A nanobody against a DUF5615 domain-containing protein

Our target is a DUF5615 domain-containing protein, possibly just one domain of it. The site spans a pair of strands and the helices and loops beside them.

Here is the target: MRQKIRFCADEHVAKAVVRGLRQRGVDVLTVLEAGMLGAPDEEHVRRARNEGRVIFTQDDDFLRLHAAGVDHRGIVYAPQQTPVSDIIRGLMLIHQVLDAEEMYGQIEFL

And here is the starting nanobody: QVQLQESGGGLVQAGGSLRLSCAASGSVSSFRLVGWYRQAPGKQREFVAISNSKRSHDAGSVKGRFTISRDNAKNTVYLQMNSLEPEDTAVYYCNVQYRRRSYWGQGTQVTVSA

The predicted pose of the binder on its target:
Amino acid sequence: MRQKIRFCADEHVAKAVVRGLRQRGVDVLTVLEAGMLGAPDEEHVRRARNEGRVIFTQDDDFLRLHAAGVDHRGIVYAPQQTPVSDIIRGLMLIHQVLDAEEMYGQIEFL
Amino acid sequence: QVQLQESGGGLVQAGGSLRLSCAASGSVSSFRLVGWYRQAPGKQREFVAISNSKRSHDAGSVKGRFTISRDNAKNTVYLQMNSLEPEDTAVYYCNVQYRRRSYWGQGTQVTVSA
Repeated sequence: MRQKIRFCADEHVAKAVVRGLRQRGVDVLTVLEAGMLGAPDEEHVRRARNEGRVIFTQDDDFLRLHAAGVDHRGIVYAPQQTPVSDIIRGLMLIHQVLDAEEMYGQIEFL
Repeated sequence: QVQLQESGGGLVQAGGSLRLSCAASGSVSSFRLVGWYRQAPGKQREFVAISNSKRSHDAGSVKGRFTISRDNAKNTVYLQMNSLEPEDTAVYYCNVQYRRRSYWGQGTQVTVSA
């Protein structure tokens, strides 16, 4: 069965992005809500993987983890200066076009 | 199936420049993400630069010195490396994502001497 993408946002993602996605019916969990504030990035990736969530981040350390071979259910990366509206639009497009299985192990760059 | 072949590596003195090329068997315009990665002896492979159709991002360790680009007509991805330092010594790998699969080249050695 194909499943909709569910996101996990790291602690640096603007609250407006999280609100905008939730207002549009997208399941987003924050690091704070997961009780993972202060945890190493590797642990965040592991938890997101175990919960079947695609990571959205503006921290390129997650690209380093991908390059090092750390397993994940998908990472969407946007540079720090990316406007909130462009992030929301990009994540909504990914959510509309791809399912969770299609994001496994993949990087999307907004 | 995409096949990738890197070239352009070699020995260069510190402060010098090299341009790496990655020739692809498929259409480069169809690749959603292209990237360069590197692995130094005894270290994990690390991210160097990625690009989609609109923009690029490079790692902090190479910020401002390396530029990823692509030429769709030649089906080739490039990495322009300037102001090279001995710490840039590594095998450099091209990577593309196409149709939900990831493809790697065999790598090209870059050696930067003091």

Numbering runs sequentially along each chain, with no antibody scheme. Every structure and every change in binding here is a computer prediction, and none comes from an experiment.

The target's strands present Y77 and the run Q106, I107, E108 and F109. Its helices add D60, L63, R64, H66, A67 and E102, and its loops P79 and L110. The binder approaches F109 with CDR1 and CDR2, Q106 and E102 with CDR3, and L63 and A67 with its framework. Each trial makes swaps in the best binder so far, the incumbent, and is compared with it.

We begin with R to N at position 32 and N to Y at position 52. The variant ranks far lower than the start. In the incumbent, R32 of CDR1 forms a salt bridge with target E108, while N52 of CDR2 rests against target F109 and hydrogen-bonds to its backbone. Tyrosine may be too bulky there, but the variant cannot be placed reliably, so its contacts are unknown.

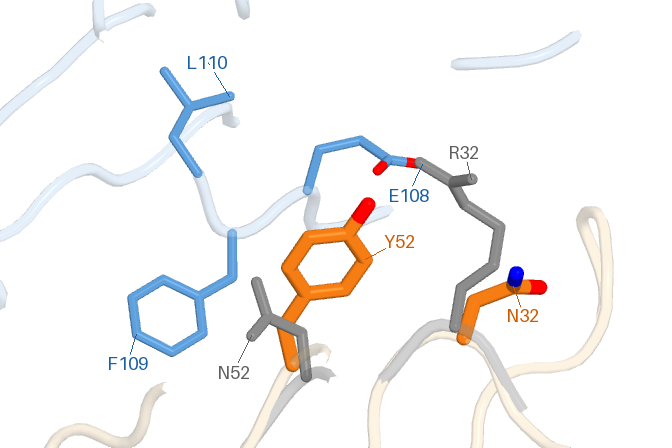
R to N at 32 and N to Y at 52, laid onto the incumbent's pose, with old side chains gray, new ones orange, and target E108, F109 and L110 blue. In every panel, a dashed line is a polar contact in that particular model; the text follows the consensus of the predictions, so the two can differ.

Next come R to K at position 32 and R to Q at position 100, which score below the incumbent. R100, in CDR3, lies against target E102 and forms a salt bridge with it. The new binding geometry is uncertain, but lysine keeps a positive charge and glutamine does not, making position 100 the likelier culprit.

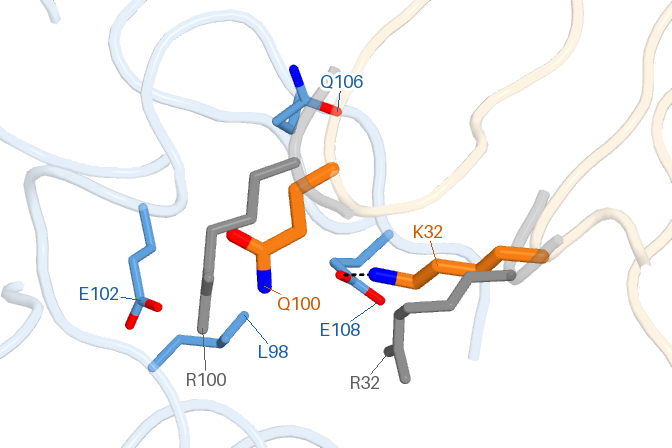
R to K at 32 and R to Q at 100, with target E102, Q106 and E108.

With H to V at position 57 and R to S at position 101, the design ranks lower. H57 in CDR2 hydrogen-bonds to target D60 and Y77 and packs against Y77 and F109, whereas R101 in CDR3 only grazes target Q106. No dependable complex emerges, though valine has neither the ring nor the polar atoms to do histidine's job.

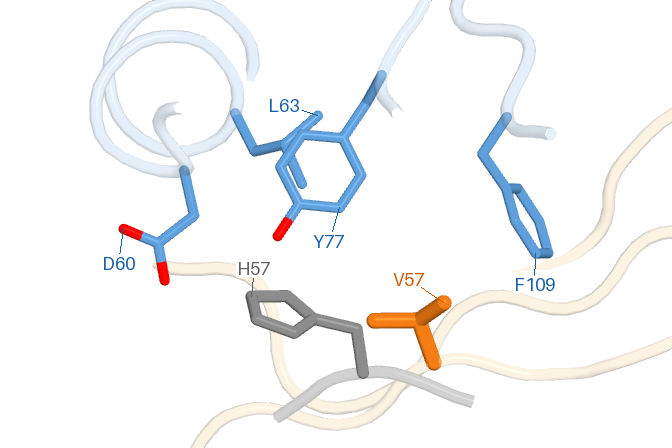
H to V at 57, with target D60, L63, Y77 and F109.

Swapping S to V at position 51 and R to K at position 100 scores below the incumbent. S51 in CDR2 has only marginal contact with target F109. Lysine preserves the charge that faced target E102, so arginine's reach and shape may matter too. With two swaps and an uncertain placement, that remains a guess.

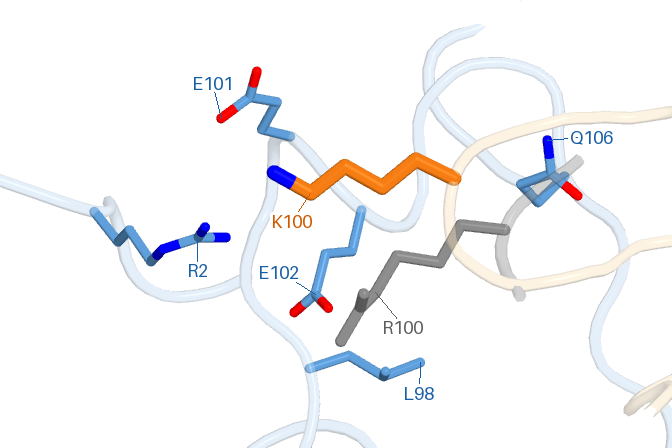
R to K at 100, with target L98, E101, E102 and Q106.

Now take R to N at position 55 and D to S at position 58, both in CDR2. This ranks about level, and the incumbent stays. N55 still meets target F109, but gives up arginine's contact with P79 and its hydrogen bond to the L110 backbone. Position 58 loses a faint touch on target D60. Binder H57 drops its bond to D60 but gains target P79, and binder W104 gains target A67, so the changes may cancel.

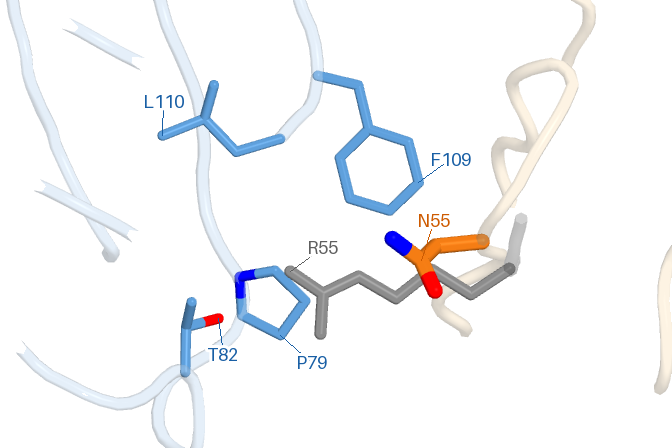
R to N at 55, with target P79, T82, F109 and L110.

S to G at position 30 and S to D at position 102 together rank higher, giving a new incumbent. Position 30, in CDR1, makes no lasting contact either way. In CDR3, the aspartate hydrogen-bonds to target H66, where serine had no steady partner. A carboxylate is a good acceptor for histidine, which plausibly explains the gain, although other contacts shift too: binder Q44 gains a hydrogen bond to target R64, and binder Q97 loses one to target Q106.

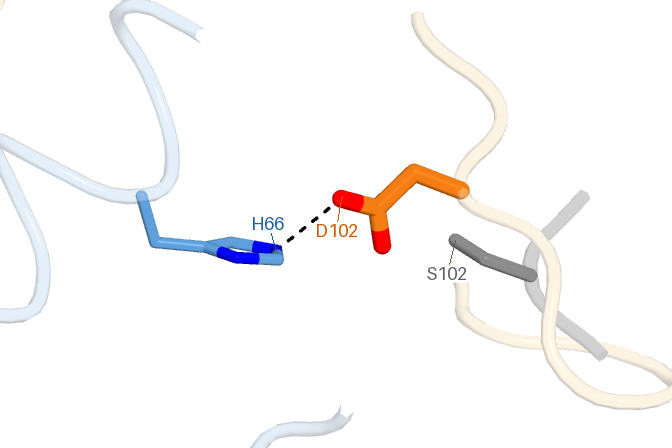
S to D at 102, with target H66.

Then we have R to I at position 55 and H to V at position 57, scoring far below the new incumbent. R55 bonds to the backbone of target L110, H57 bonds to target Y77, and both lean on P79 and F109. The variant's position is unresolved, but its branched hydrocarbon side chains could supply neither hydrogen bond.

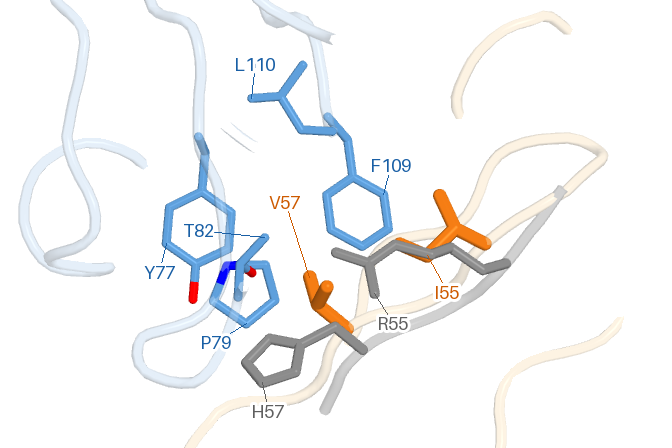
R to I at 55 and H to V at 57, laid onto the incumbent's pose, with target Y77, P79, F109 and L110.

Pairing S to A at position 51 with R to G at position 55 ranks far lower. There is no trustworthy structure to inspect. Since S51 hardly reaches the target, the likelier cost is removing the whole side chain that covered target P79 and F109, perhaps loosening CDR2 as well.

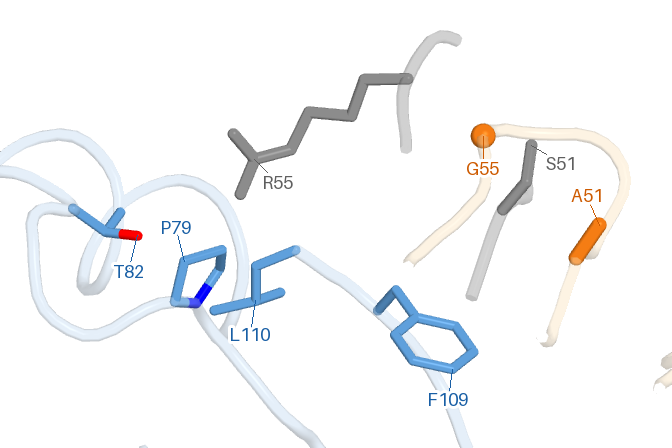
S to A at 51 and R to G at 55, with target P79, F109 and L110.

The next trial, R to Q at position 32 with K to V at position 54, scores above the incumbent and replaces it. Q32 gives up arginine's salt bridge to target E108 and its hydrogen bond to the I107 backbone. Position 54, in CDR2, has no stable contact before or after. The contacts do not explain this gain, but they show that the salt bridge is dispensable in the prediction.

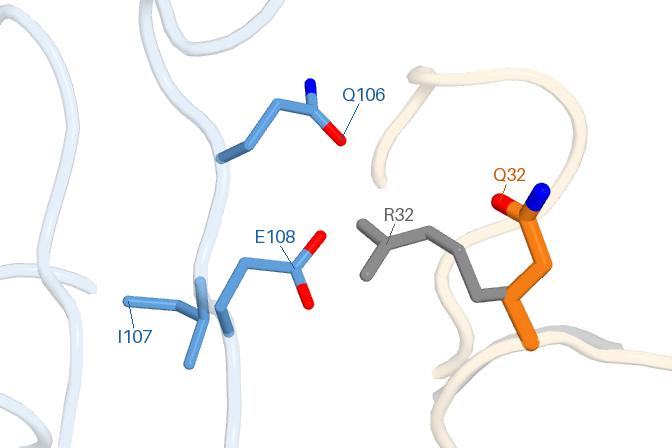
R to Q at 32, with target Q106, I107 and E108.

With N to D at position 52 and S to N at position 56, the design scores far below the incumbent. Binder S56 only skims target F109, while N52 hydrogen-bonds to its backbone. Aspartate has nearly asparagine's shape, but adds a charge and lacks the amide's hydrogen-bond donor. That may be the trouble, though no reliable complex is available to check.

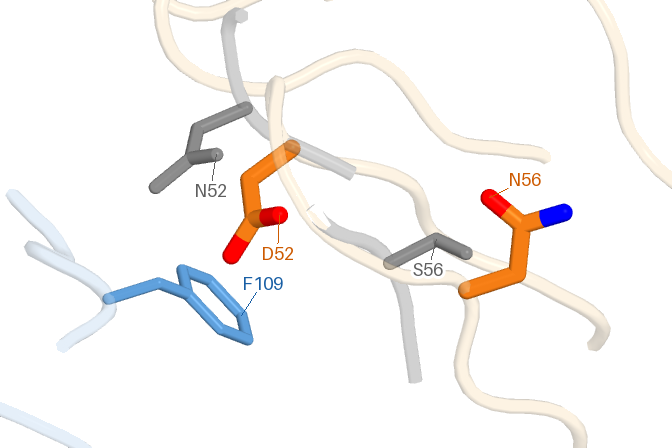
N to D at 52 and S to N at 56, with target F109.

A to L at position 59 and D to F at position 102 rank far lower. A59, in CDR2, just brushes target D60, so leucine might crowd that spot, and phenylalanine cannot keep aspartate's hydrogen bond to target H66. Either could matter, and where the variant sits is unclear.

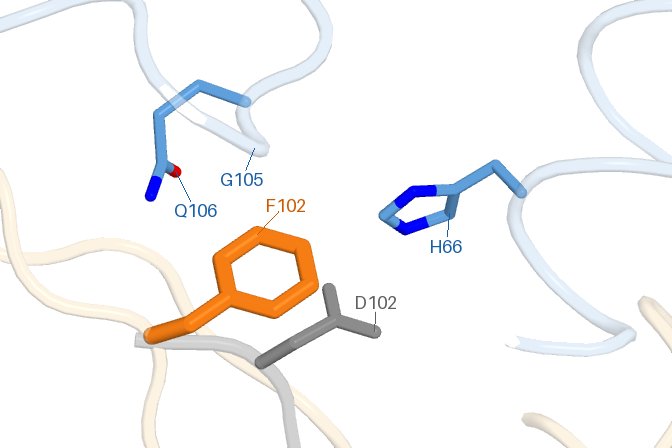
D to F at 102, with target H66, G105 and Q106.

Consider R to M at position 55 with S to D at position 56. It scores far below the incumbent, with no settled placement. Methionine is long, but cannot reproduce arginine's hydrogen bond to target L110. The pair also makes CDR2 more negative near target E108, which may be unwelcome.

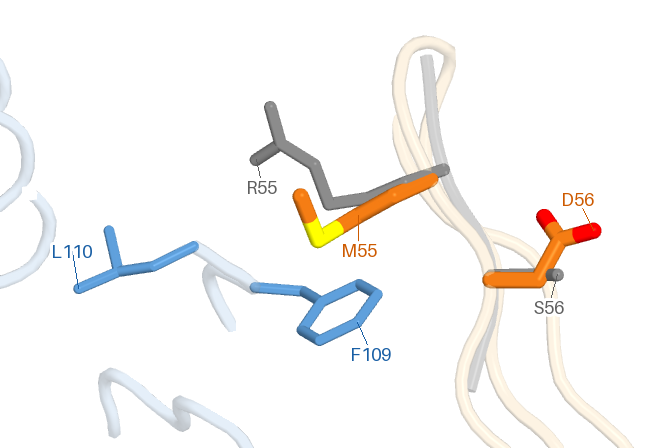
R to M at 55 and S to D at 56, with target F109 and L110.

L to V at position 33 and R to G at position 101 rank far higher, and both are carried forward. In CDR1, leucine touched target I107 and F109, and valine keeps only F109. G101, like the arginine before it, merely grazes target Q106. No new contact accounts for so large a gain. Smaller residues may let the loops settle more comfortably, but we cannot credit either swap alone.

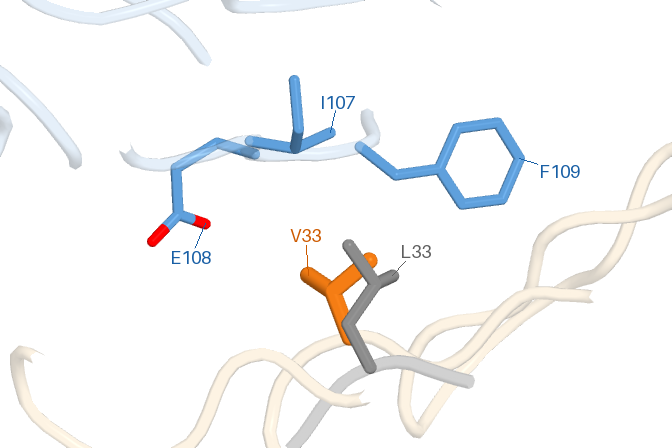
L to V at 33, with target I107, E108 and F109.

Swapping R to T at position 99 and R to G at position 100 scores far below this incumbent. Position 99 has no steady partner in either form. G100, however, loses the packing and salt bridge with target E102, along with the backbone hydrogen bond to target Q106. Those losses probably drive the drop.

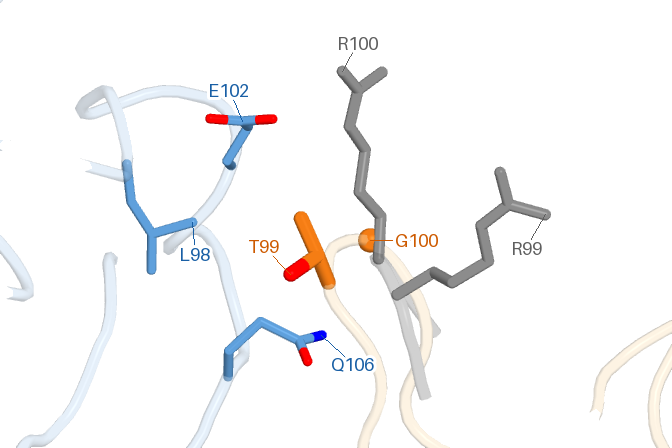
R to T at 99 and R to G at 100, with target L98, E102 and Q106.

In CDR2, I to M at position 50 and R to L at position 55 rank far lower. I50 spans a hydrophobic patch of target L63, Y77 and F109, and methionine lets go of Y77. L55 keeps target L110 but loses F109. Both swaps thin the packing on the target's aromatic rings, a likely reason for the result.

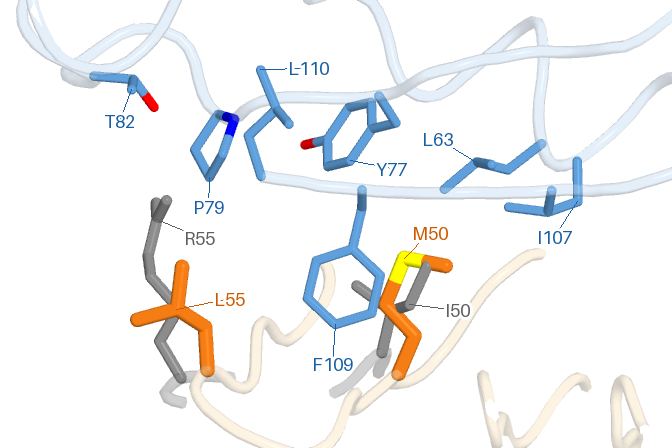
I to M at 50 and R to L at 55, with target L63, Y77, F109 and L110.

With V to I at position 33 and R to Y at position 99, the design scores far below the incumbent. Valine's packing against target F109 gives way to glancing contact with I107 and F109, and Y99 scarcely reaches target Q106. Position 33 may favor the smaller side chain, though the tyrosine could share the blame.

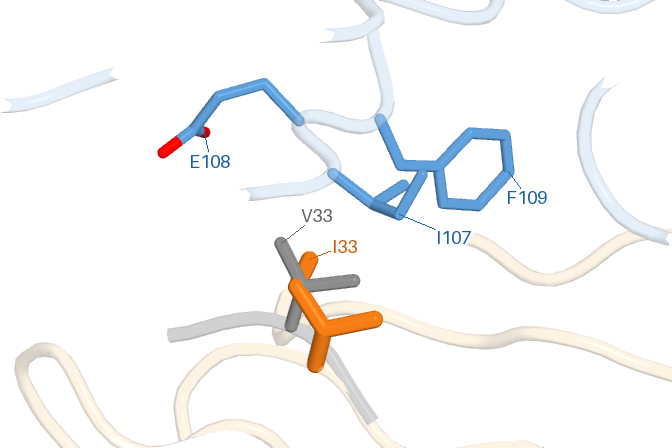
V to I at 33, with target I107, E108 and F109.

G to S at position 101 and D to E at position 102 rank lower. The glutamate still hydrogen-bonds to target H66, and the serine only brushes target Q106. Elsewhere, binder Q97 gains packing on Q106, while binder V33 loses target F109. Keeping the H66 bond is evidently not enough, and the larger residues may shift the fit.

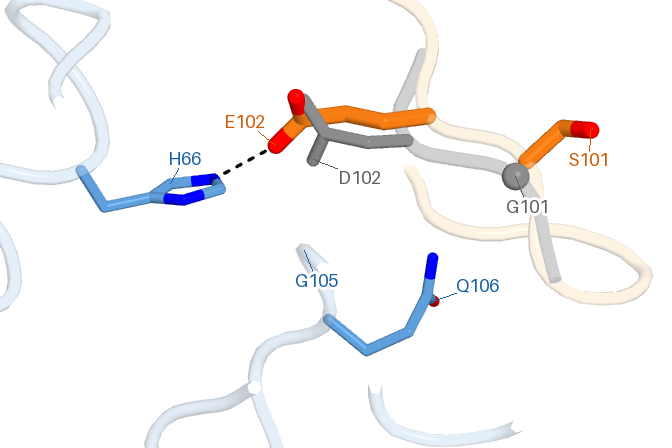
G to S at 101 and D to E at 102, with target H66, G105 and Q106.

Combining G to T at position 101 with D to S at position 102 scores below the incumbent. Threonine's contact with target Q106 is as faint as glycine's, and serine loses the hydrogen bond to target H66. Binder Q97 regains its bond to Q106, apparently without making up the difference.

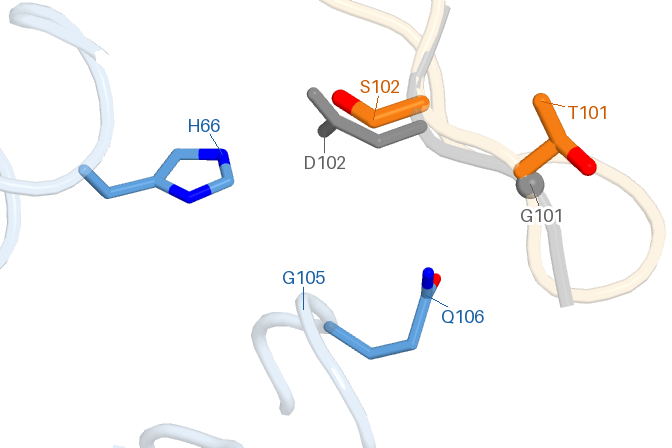
G to T at 101 and D to S at 102, with target H66, G105 and Q106.

The best design overall therefore carries S to G at position 30, R to Q at 32, L to V at 33, K to V at 54, R to G at 101 and S to D at 102. It ranks far higher than the start, and its interface is predicted with confidence.

Its sequence is: QVQLQESGGGLVQAGGSLRLSCAASGSVSGFQVVGWYRQAPGKQREFVAISNSVRSHDAGSVKGRFTISRDNAKNTVYLQMNSLEPEDTAVYYCNVQYRRGDYWGQGTQVTVSA

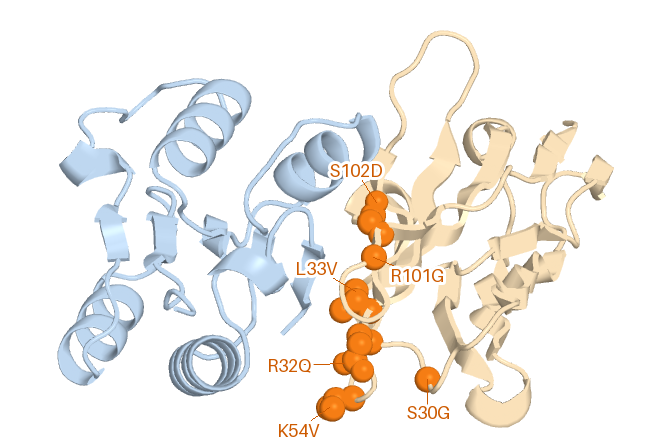
The final complex, with the target pale blue, the binder pale orange, and side chains that differ from the start as orange spheres.

So what does this target want? The predictions favor surrounding target F109 and Y77 with a compact valine at binder position 33, isoleucine at 50, asparagine's amide at 52 and histidine's polar ring at 57. Position 55 appears to want a hydrogen-bond donor, with arginine retained and asparagine tolerated. In CDR3, they favor arginine at 100 against target E102, glycine at 101, and aspartate at 102 facing target H66. The untested framework aromatics Y37, F47 and W104 cover target L63 and A67.

Because the swaps come in pairs, each of these preferences is an inference. With that caution, the predictions argue against hydrophobic replacements at binder positions 55, 57 and 102, bulk or negative charge at 52, and giving up R100, even for lysine. The positive charges at binder positions 32, 54 and 101 can go.